Nanobody mutations at a mixed hydrophobic and charged site on an antitoxin

The site on this antitoxin posed a problem of mixed chemistry. Leucine, valine and aromatic side chains lay among basic and acidic ones, and much of the surface consisted of loops with backbone groups available for hydrogen bonding. A binder had to cover the nonpolar patches while leaving their polar neighbours paired or solvated.

Target sequence: MDWQERIVVNPDILVGKPVIRGTRLAVEFIIDLLAEGWSEPEVLRNYPGITREDIQACLRYASELLKAERVYPLSV

Starting nanobody (VHH) sequence: EVQLVESGGGLVQPGRSLTLSCAASGSTVSNAYMGWYRQAPGKQRELVAAIIGGITNYADSVKGRFTISRDNAKNSIYLQMNSLRPEDTALYYCARLSYRLDGEDYWGQGTQVTVSS

Predicted starting complex, target first:
């Protein structure tokens, strides 16, 4: 399963924020946990049912957004 | 076991403010996916605001007017509702949601907010 298939947008879930498929866990929430110093095993332990590949997909999603906005942070 | 008790609803005039409270027992709110939902007569229940960790999320219709917050010491969440409009009239529910879509959710009994036009 490609990382793109692991991240979904549904207007009924967090008003359309990107989330891990099958959950209400936003990409930005996972990234915030990692930025606070959580390890991958800590995330998996606290949120059973998601996988290492799901966490990697969150990171890849963020990386792709940065590539799209590289020199223009305001996205205009 | 998990119980959610809402309070703070009432009848108010348009443009005024209310604060809703939700006290939780049987589990903590600090690491929970918590939310406020509302249901107007004849409509489906809709998400108003959600909080998990430090992340908040709002329906477009309430952005800039409503604020969700959490008090871990009181094991409670709140909804500050400013600039109330008649269309905000609804039964407001506190919810503790499973982060998994196939998991079990817990709901309070609801508190009525009526904004007279």
């Amino acid at each position: 399963m490609d990382w793109q298939e692991r991240i979904v947008v549904n207007p009924d879930i967090l008003v359309g924020k990107p989330v891990i498929r099958g959950t209400r866990l936003a990409v930005e929430f996972i990234i915030d946990l990692l930025a606070e110093g959580w390890s991958e095993p800590e995330v998996l332990r606290n949120y059973p049912g998601i996988t290492r590949e799901d966490i990697q997909a969150c990171l890849r999603y963020a990386s792709e957004l940065l590539k799209a906005e590289r020199v223009y942070p305001l996205s205009v | 076991e998990v119980q959610l008790v809402e309070s703070g609803g009432g009848l108010v005039q348009p443009g005024r403010s209310l604060t809703l409270s939700c006290a939780a027992s049987g589990s903590t709110v600090s690491n929970a996916y918590m939310g406020w939902y509302r249901q107007a007569p004849g409509k489906q229940r809709e998400l108003v605001a959600a909080i998990i960790g430090g992340i908040t999320n709002y329906a477009d219709s309430v952005k800039g007017r409503f604020t969700i917050s959490r008090d871990n010491a009181k094991n409670s969440i709140y909804l500050q509702m400013n600039s109330l409009r008649p269309e905000d009239t609804a039964l407001y529910y506190c919810a503790r949601l499973s982060y998994r879509l196939d998991g079990e959710d817990y709901w309070g009994q609801g508190t009525q907010v009526t904004v007279s036009s």

All structures and binding effects described here were computed, and none was measured experimentally. Numbering is sequential along each chain and follows no antibody scheme.

In the starting model, the binder's CDR3 ran along target residues G22 to L25, making backbone hydrogen bonds and a salt bridge from binder D105 to target R24. CDR1 also met R24, and CDR2 covered target L14 and F29. Each design was made by mutating the running best, initially the starting nanobody.

1. The first mutation was I to L at position 52 in CDR2, where the isoleucine rested against target F29. Predicted affinity rose, and the design became the running best. The leucine kept F29 and also reached target L25, suggesting that moving the branch point outward fitted this nonpolar patch better.

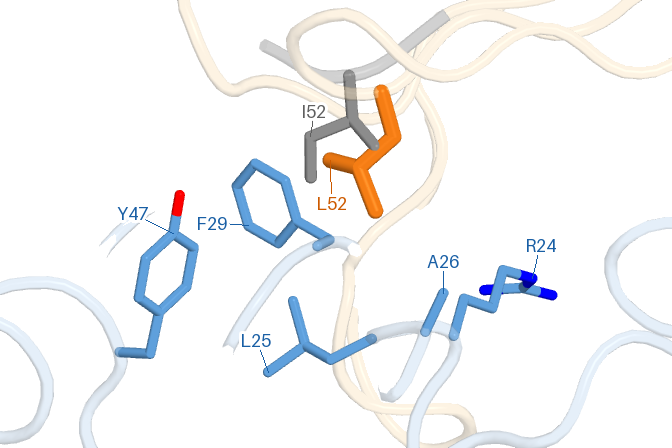
I to L at position 52, with the old side chain gray, the new one orange and target residues, including L25, F29 and Y47, blue. Only one of the repeated predictions is pictured each time, with dashes for its possible hydrogen bonds; the text follows the consensus of the predictions, so the two can differ.

2. This design combined G to L at position 53 with N to Y at position 57, both in CDR2. The glycine had only grazed target F29, while the asparagine lay against target L14, V15 and K17. The pair came out ahead in the prediction and was carried forward. L53 now covered F29, and Y57 met target L14, K17, A26 and E28. Binder Y33 gained a hydrogen bond to the target R24 backbone and binder I55 reached target D32, whereas binder L52 lost target L25 and binder N31 lost target F29 and Y47. Greater buried surface probably helped, but neither mutation could be credited alone.

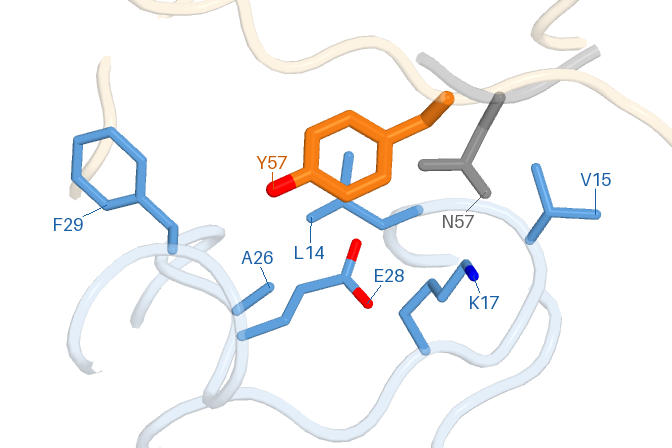
N to Y at position 57, beside target L14, K17, A26 and E28.

3. L to I at position 52 restored the original residue where leucine had been contacting target F29. Predicted binding was essentially unchanged, so the running best kept leucine. The isoleucine touched target F29 and Y47. With the neighbouring CDR2 residues altered, either isomer apparently served.

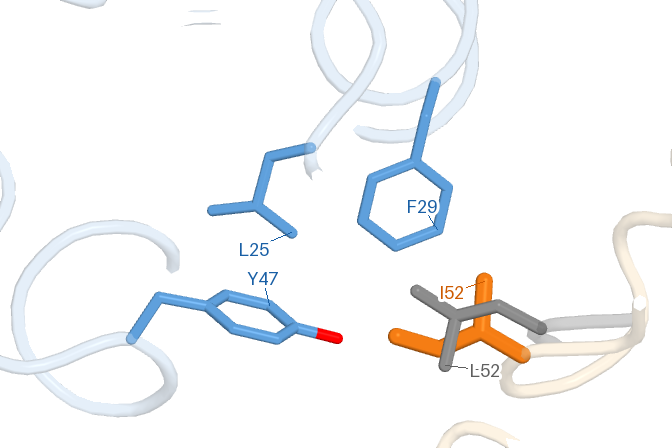
L to I at position 52, near target L25, F29 and Y47.

4. In CDR1, Y to N at position 33 replaced a ring that lay against target L14 and R24 and hydrogen-bonded to the R24 backbone. Predicted affinity fell sharply, and the mutation was dropped. The asparagine scarcely reached R24, although framework residue L47 gained contact with target V15. A short polar side chain probably could not replace the ring's broad packing surface.

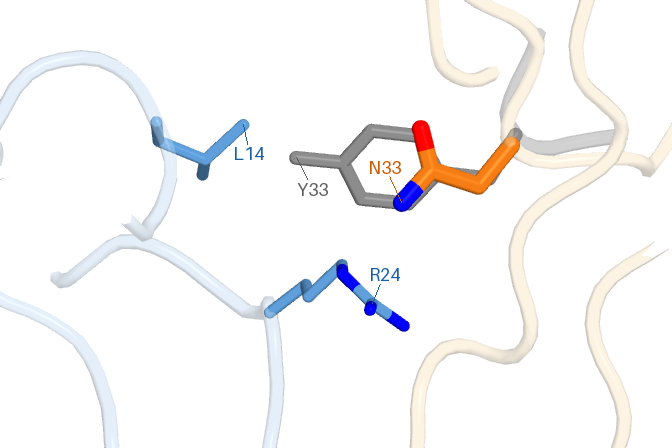
Y to N at position 33, with target L14 and R24.

5. A to Y at position 50 enlarged a CDR2 residue that had only brushed target L14. The design was predicted to bind worse and was set aside. The tyrosine did settle against L14, but binder Y33 lost its hydrogen bond to target R24, a possible sign that the added bulk displaced neighbouring residues.

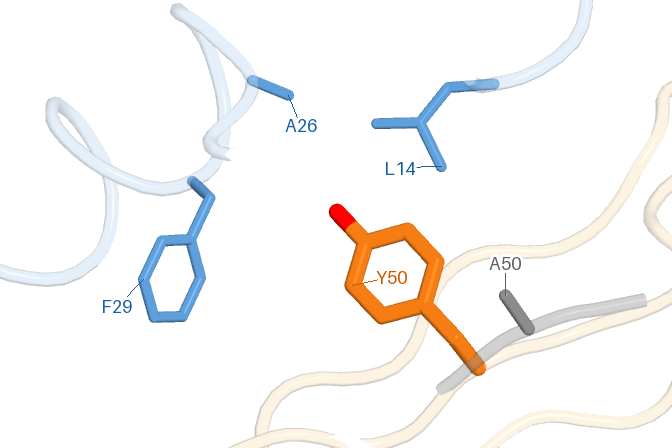
A to Y at position 50, near target L14, A26 and F29.

6. In CDR3, L to P at position 101 replaced a residue that contacted target I13, G22, T23 and R24 and shared a backbone hydrogen bond with G22. The mutation was predicted to be severely damaging, and leucine stayed. The proline could not be placed reliably, so its contacts were unknown. Its missing amide hydrogen and constrained backbone may have disrupted the pairing between the loops.

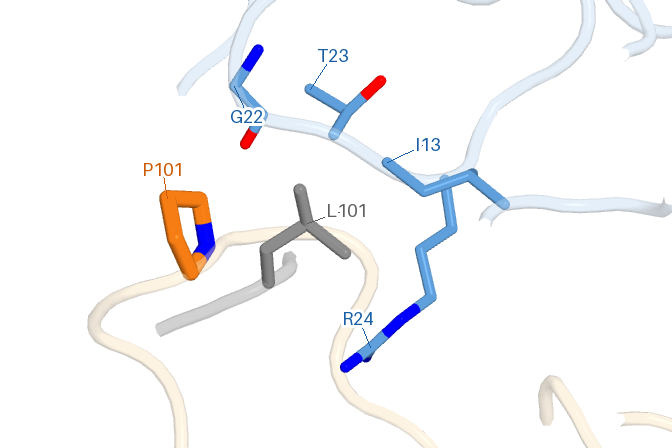
L to P at position 101, with target I13, G22, T23 and R24.

7. Y to I at position 58 altered a CDR2 residue in only marginal contact with target V15. This design came out far behind in the prediction and was discarded. The isoleucine made no consistent target contact, and binder Y33 lost its hydrogen bond to target R24. These changes did not explain so large an effect; the tyrosine may have supported the binder's own structure.

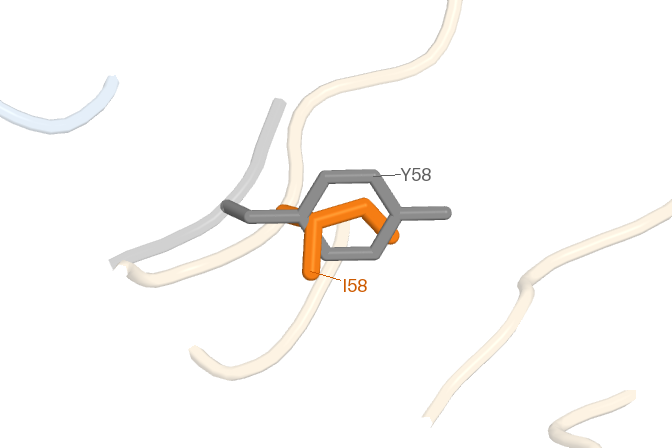
Y to I at position 58, with no target residue close enough to be drawn.

8. The mutation I to S at position 55 changed a CDR2 side chain lying against target F29 and D32. The design was predicted to bind better and became the running best. Serine retained the F29 contact but no longer touched D32. A small polar residue plausibly suited this acidic edge better than a hydrocarbon group that shielded the carboxylate from water.

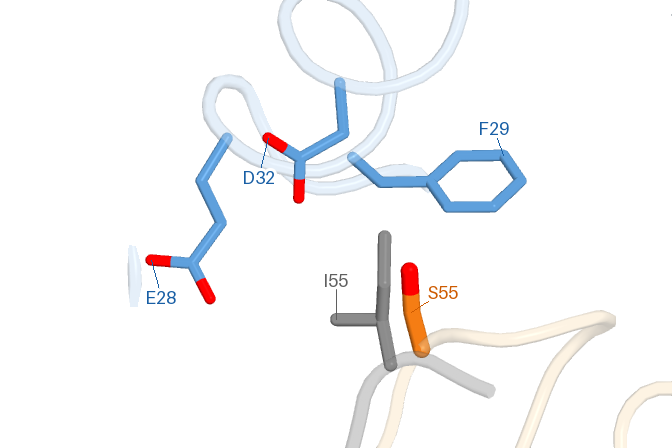
I to S at position 55, beside target E28, F29 and D32.

9. Y to F at position 33 removed the hydroxyl from the CDR1 tyrosine, which contacted target L14 and R24 and hydrogen-bonded to the R24 backbone. Predicted affinity rose, and the mutation was carried forward. Phenylalanine kept the packing against both residues without the hydrogen bond. Together with design 4, this suggested that the ring was what mattered, and that the hydroxyl may have cost more to desolvate than its bond returned.

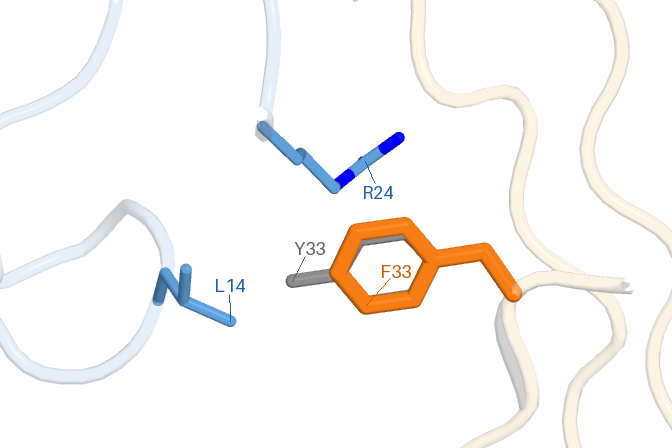
Y to F at position 33, with target L14 and R24.

10. R to F at position 100 replaced a CDR3 arginine that lightly touched target G22, T23, R24, P48 and G49. The design came out behind in the prediction, so arginine was retained. Phenylalanine sat more closely against T23, P48 and G49, but binder Y99 lost its packing against P48. The adjacent rings may have competed for the same surface.

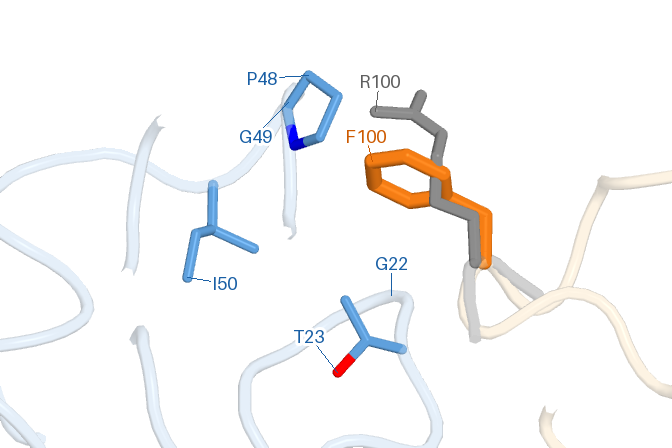
R to F at position 100, near target T23, P48 and G49.

11. S to I at position 98 changed a CDR3 residue whose backbone hydrogen-bonded to target R24. Predicted affinity fell, leaving the running best unchanged. Isoleucine preserved that bond and added no target contact, so the contacts offered no explanation. A larger side chain may have strained the loop.

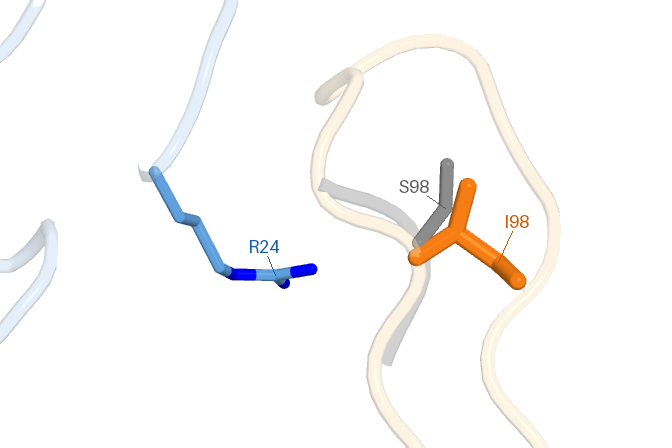
S to I at position 98, with target R24.

12. Y to W at position 99 enlarged a CDR3 ring set against target L25, Y47 and P48. The tyrosine also hydrogen-bonded to the P48 backbone and paired its own backbone with that of target R24. The mutation was predicted to be tolerated, with no clear gain, and was not adopted. Tryptophan kept the packing and backbone pairing and added target T23 and I50, but lost the bond to P48. The gains and the loss may have cancelled.

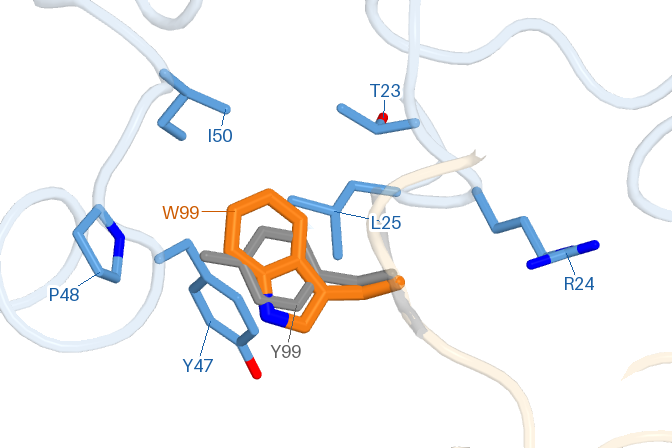
Y to W at position 99, among target T23, R24, L25, Y47, P48 and I50.

13. In CDR2, Y to H at position 57 exchanged a ring that contacted target L14, K17 and A26. The design was predicted to bind worse, and tyrosine was kept. Histidine still met L14 and K17 and formed a hydrogen bond to the lysine, but it lost A26, and binder L47 lost target V15. The new bond apparently did not repay the reduced packing.

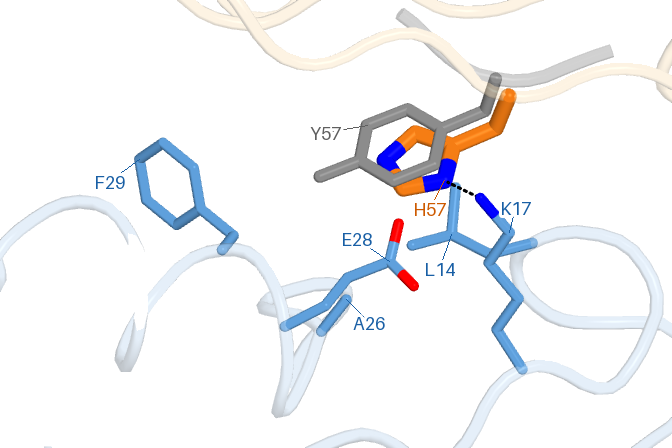
Y to H at position 57, beside target L14, K17 and A26.

14. S to Y at position 98 put an aromatic ring where serine had engaged target R24 through its backbone alone. The mutation was predicted to be damaging and was dropped. As with isoleucine, the backbone bond persisted and nothing new was touched. The cause remained unclear, although both results pointed to a preference for a small residue.

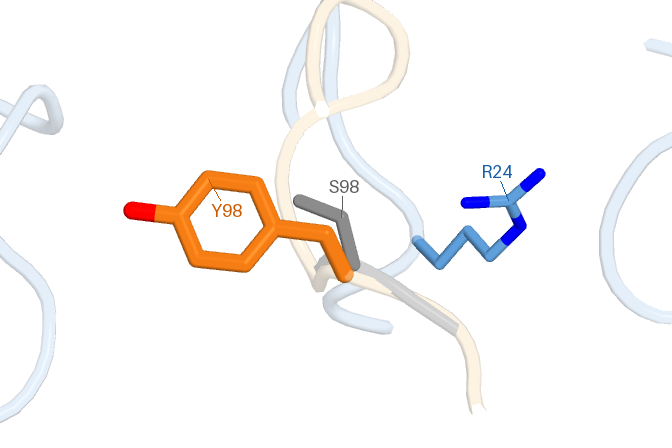
S to Y at position 98, with target R24.

15. L to T at position 52 introduced a shorter, polar residue where leucine rested on target F29. Predicted affinity fell steeply, and leucine remained. Threonine hardly reached F29, and binder F33 exchanged its contact with target L14 for one with target L25. Since isoleucine is also β-branched and was tolerated, lost hydrophobic bulk was a likelier cause than branching.

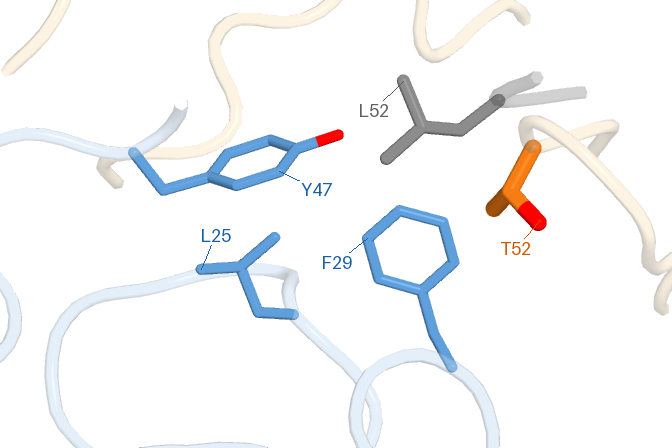
L to T at position 52, near target L25, F29 and Y47.

16. L to P at position 101 was made again, now alongside binder F33 and S55. The leucine still contacted target I13, G22, T23 and R24 and paired with the G22 backbone. The design came out far behind in the prediction and was rejected. Proline again had no dependable modelled position, and the loss of leucine's packing and backbone amide remained a plausible explanation.

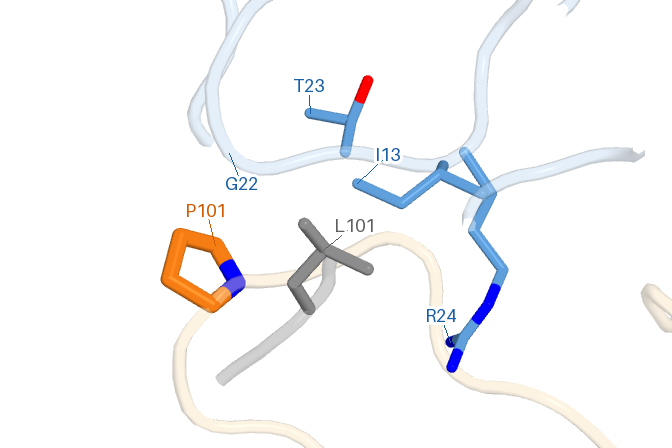
L to P at position 101, laid onto the earlier design's pose, with target I13, G22, T23 and R24.

Design 9 was the best overall and was predicted to bind far better than the starting nanobody, with a confidently modelled interface. It carried Y to F at position 33, I to L at position 52, G to L at position 53, I to S at position 55 and N to Y at position 57.

Final sequence: EVQLVESGGGLVQPGRSLTLSCAASGSTVSNAFMGWYRQAPGKQRELVAAILLGSTYYADSVKGRFTISRDNAKNSIYLQMNSLRPEDTALYYCARLSYRLDGEDYWGQGTQVTVSS

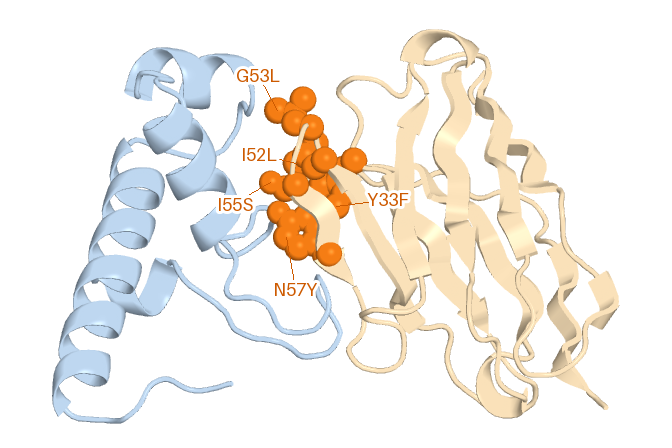
The whole final complex, with the target pale blue, the binder pale orange and side chains that differ from the start as orange spheres.

The predictions favored a binder that held the target loop around R24 with its original CDR3. Binder S98, Y99 and L101 supplied backbone hydrogen bonds, while L97 lay against R24 and D105 paired with its charge. Position 98 did best as a small serine, position 99 accepted tyrosine or tryptophan, and position 101 favored leucine over proline.

Around that anchor, the predictions favored nonpolar packing: phenylalanine at binder position 33 against target L14 and R24, and leucine or isoleucine at 52 against target F29. Leucine at 53, on target F29 and W38, was favored jointly with tyrosine at 57, on target L14, K17 and A26. Framework L47 covered target L14 and V15, and serine suited position 55 near the acidic edge. The predictions argued against short polar residues at 33 or 52, added bulk at 50 or 98, histidine at 57, isoleucine at 58, phenylalanine at 100 and proline at 101.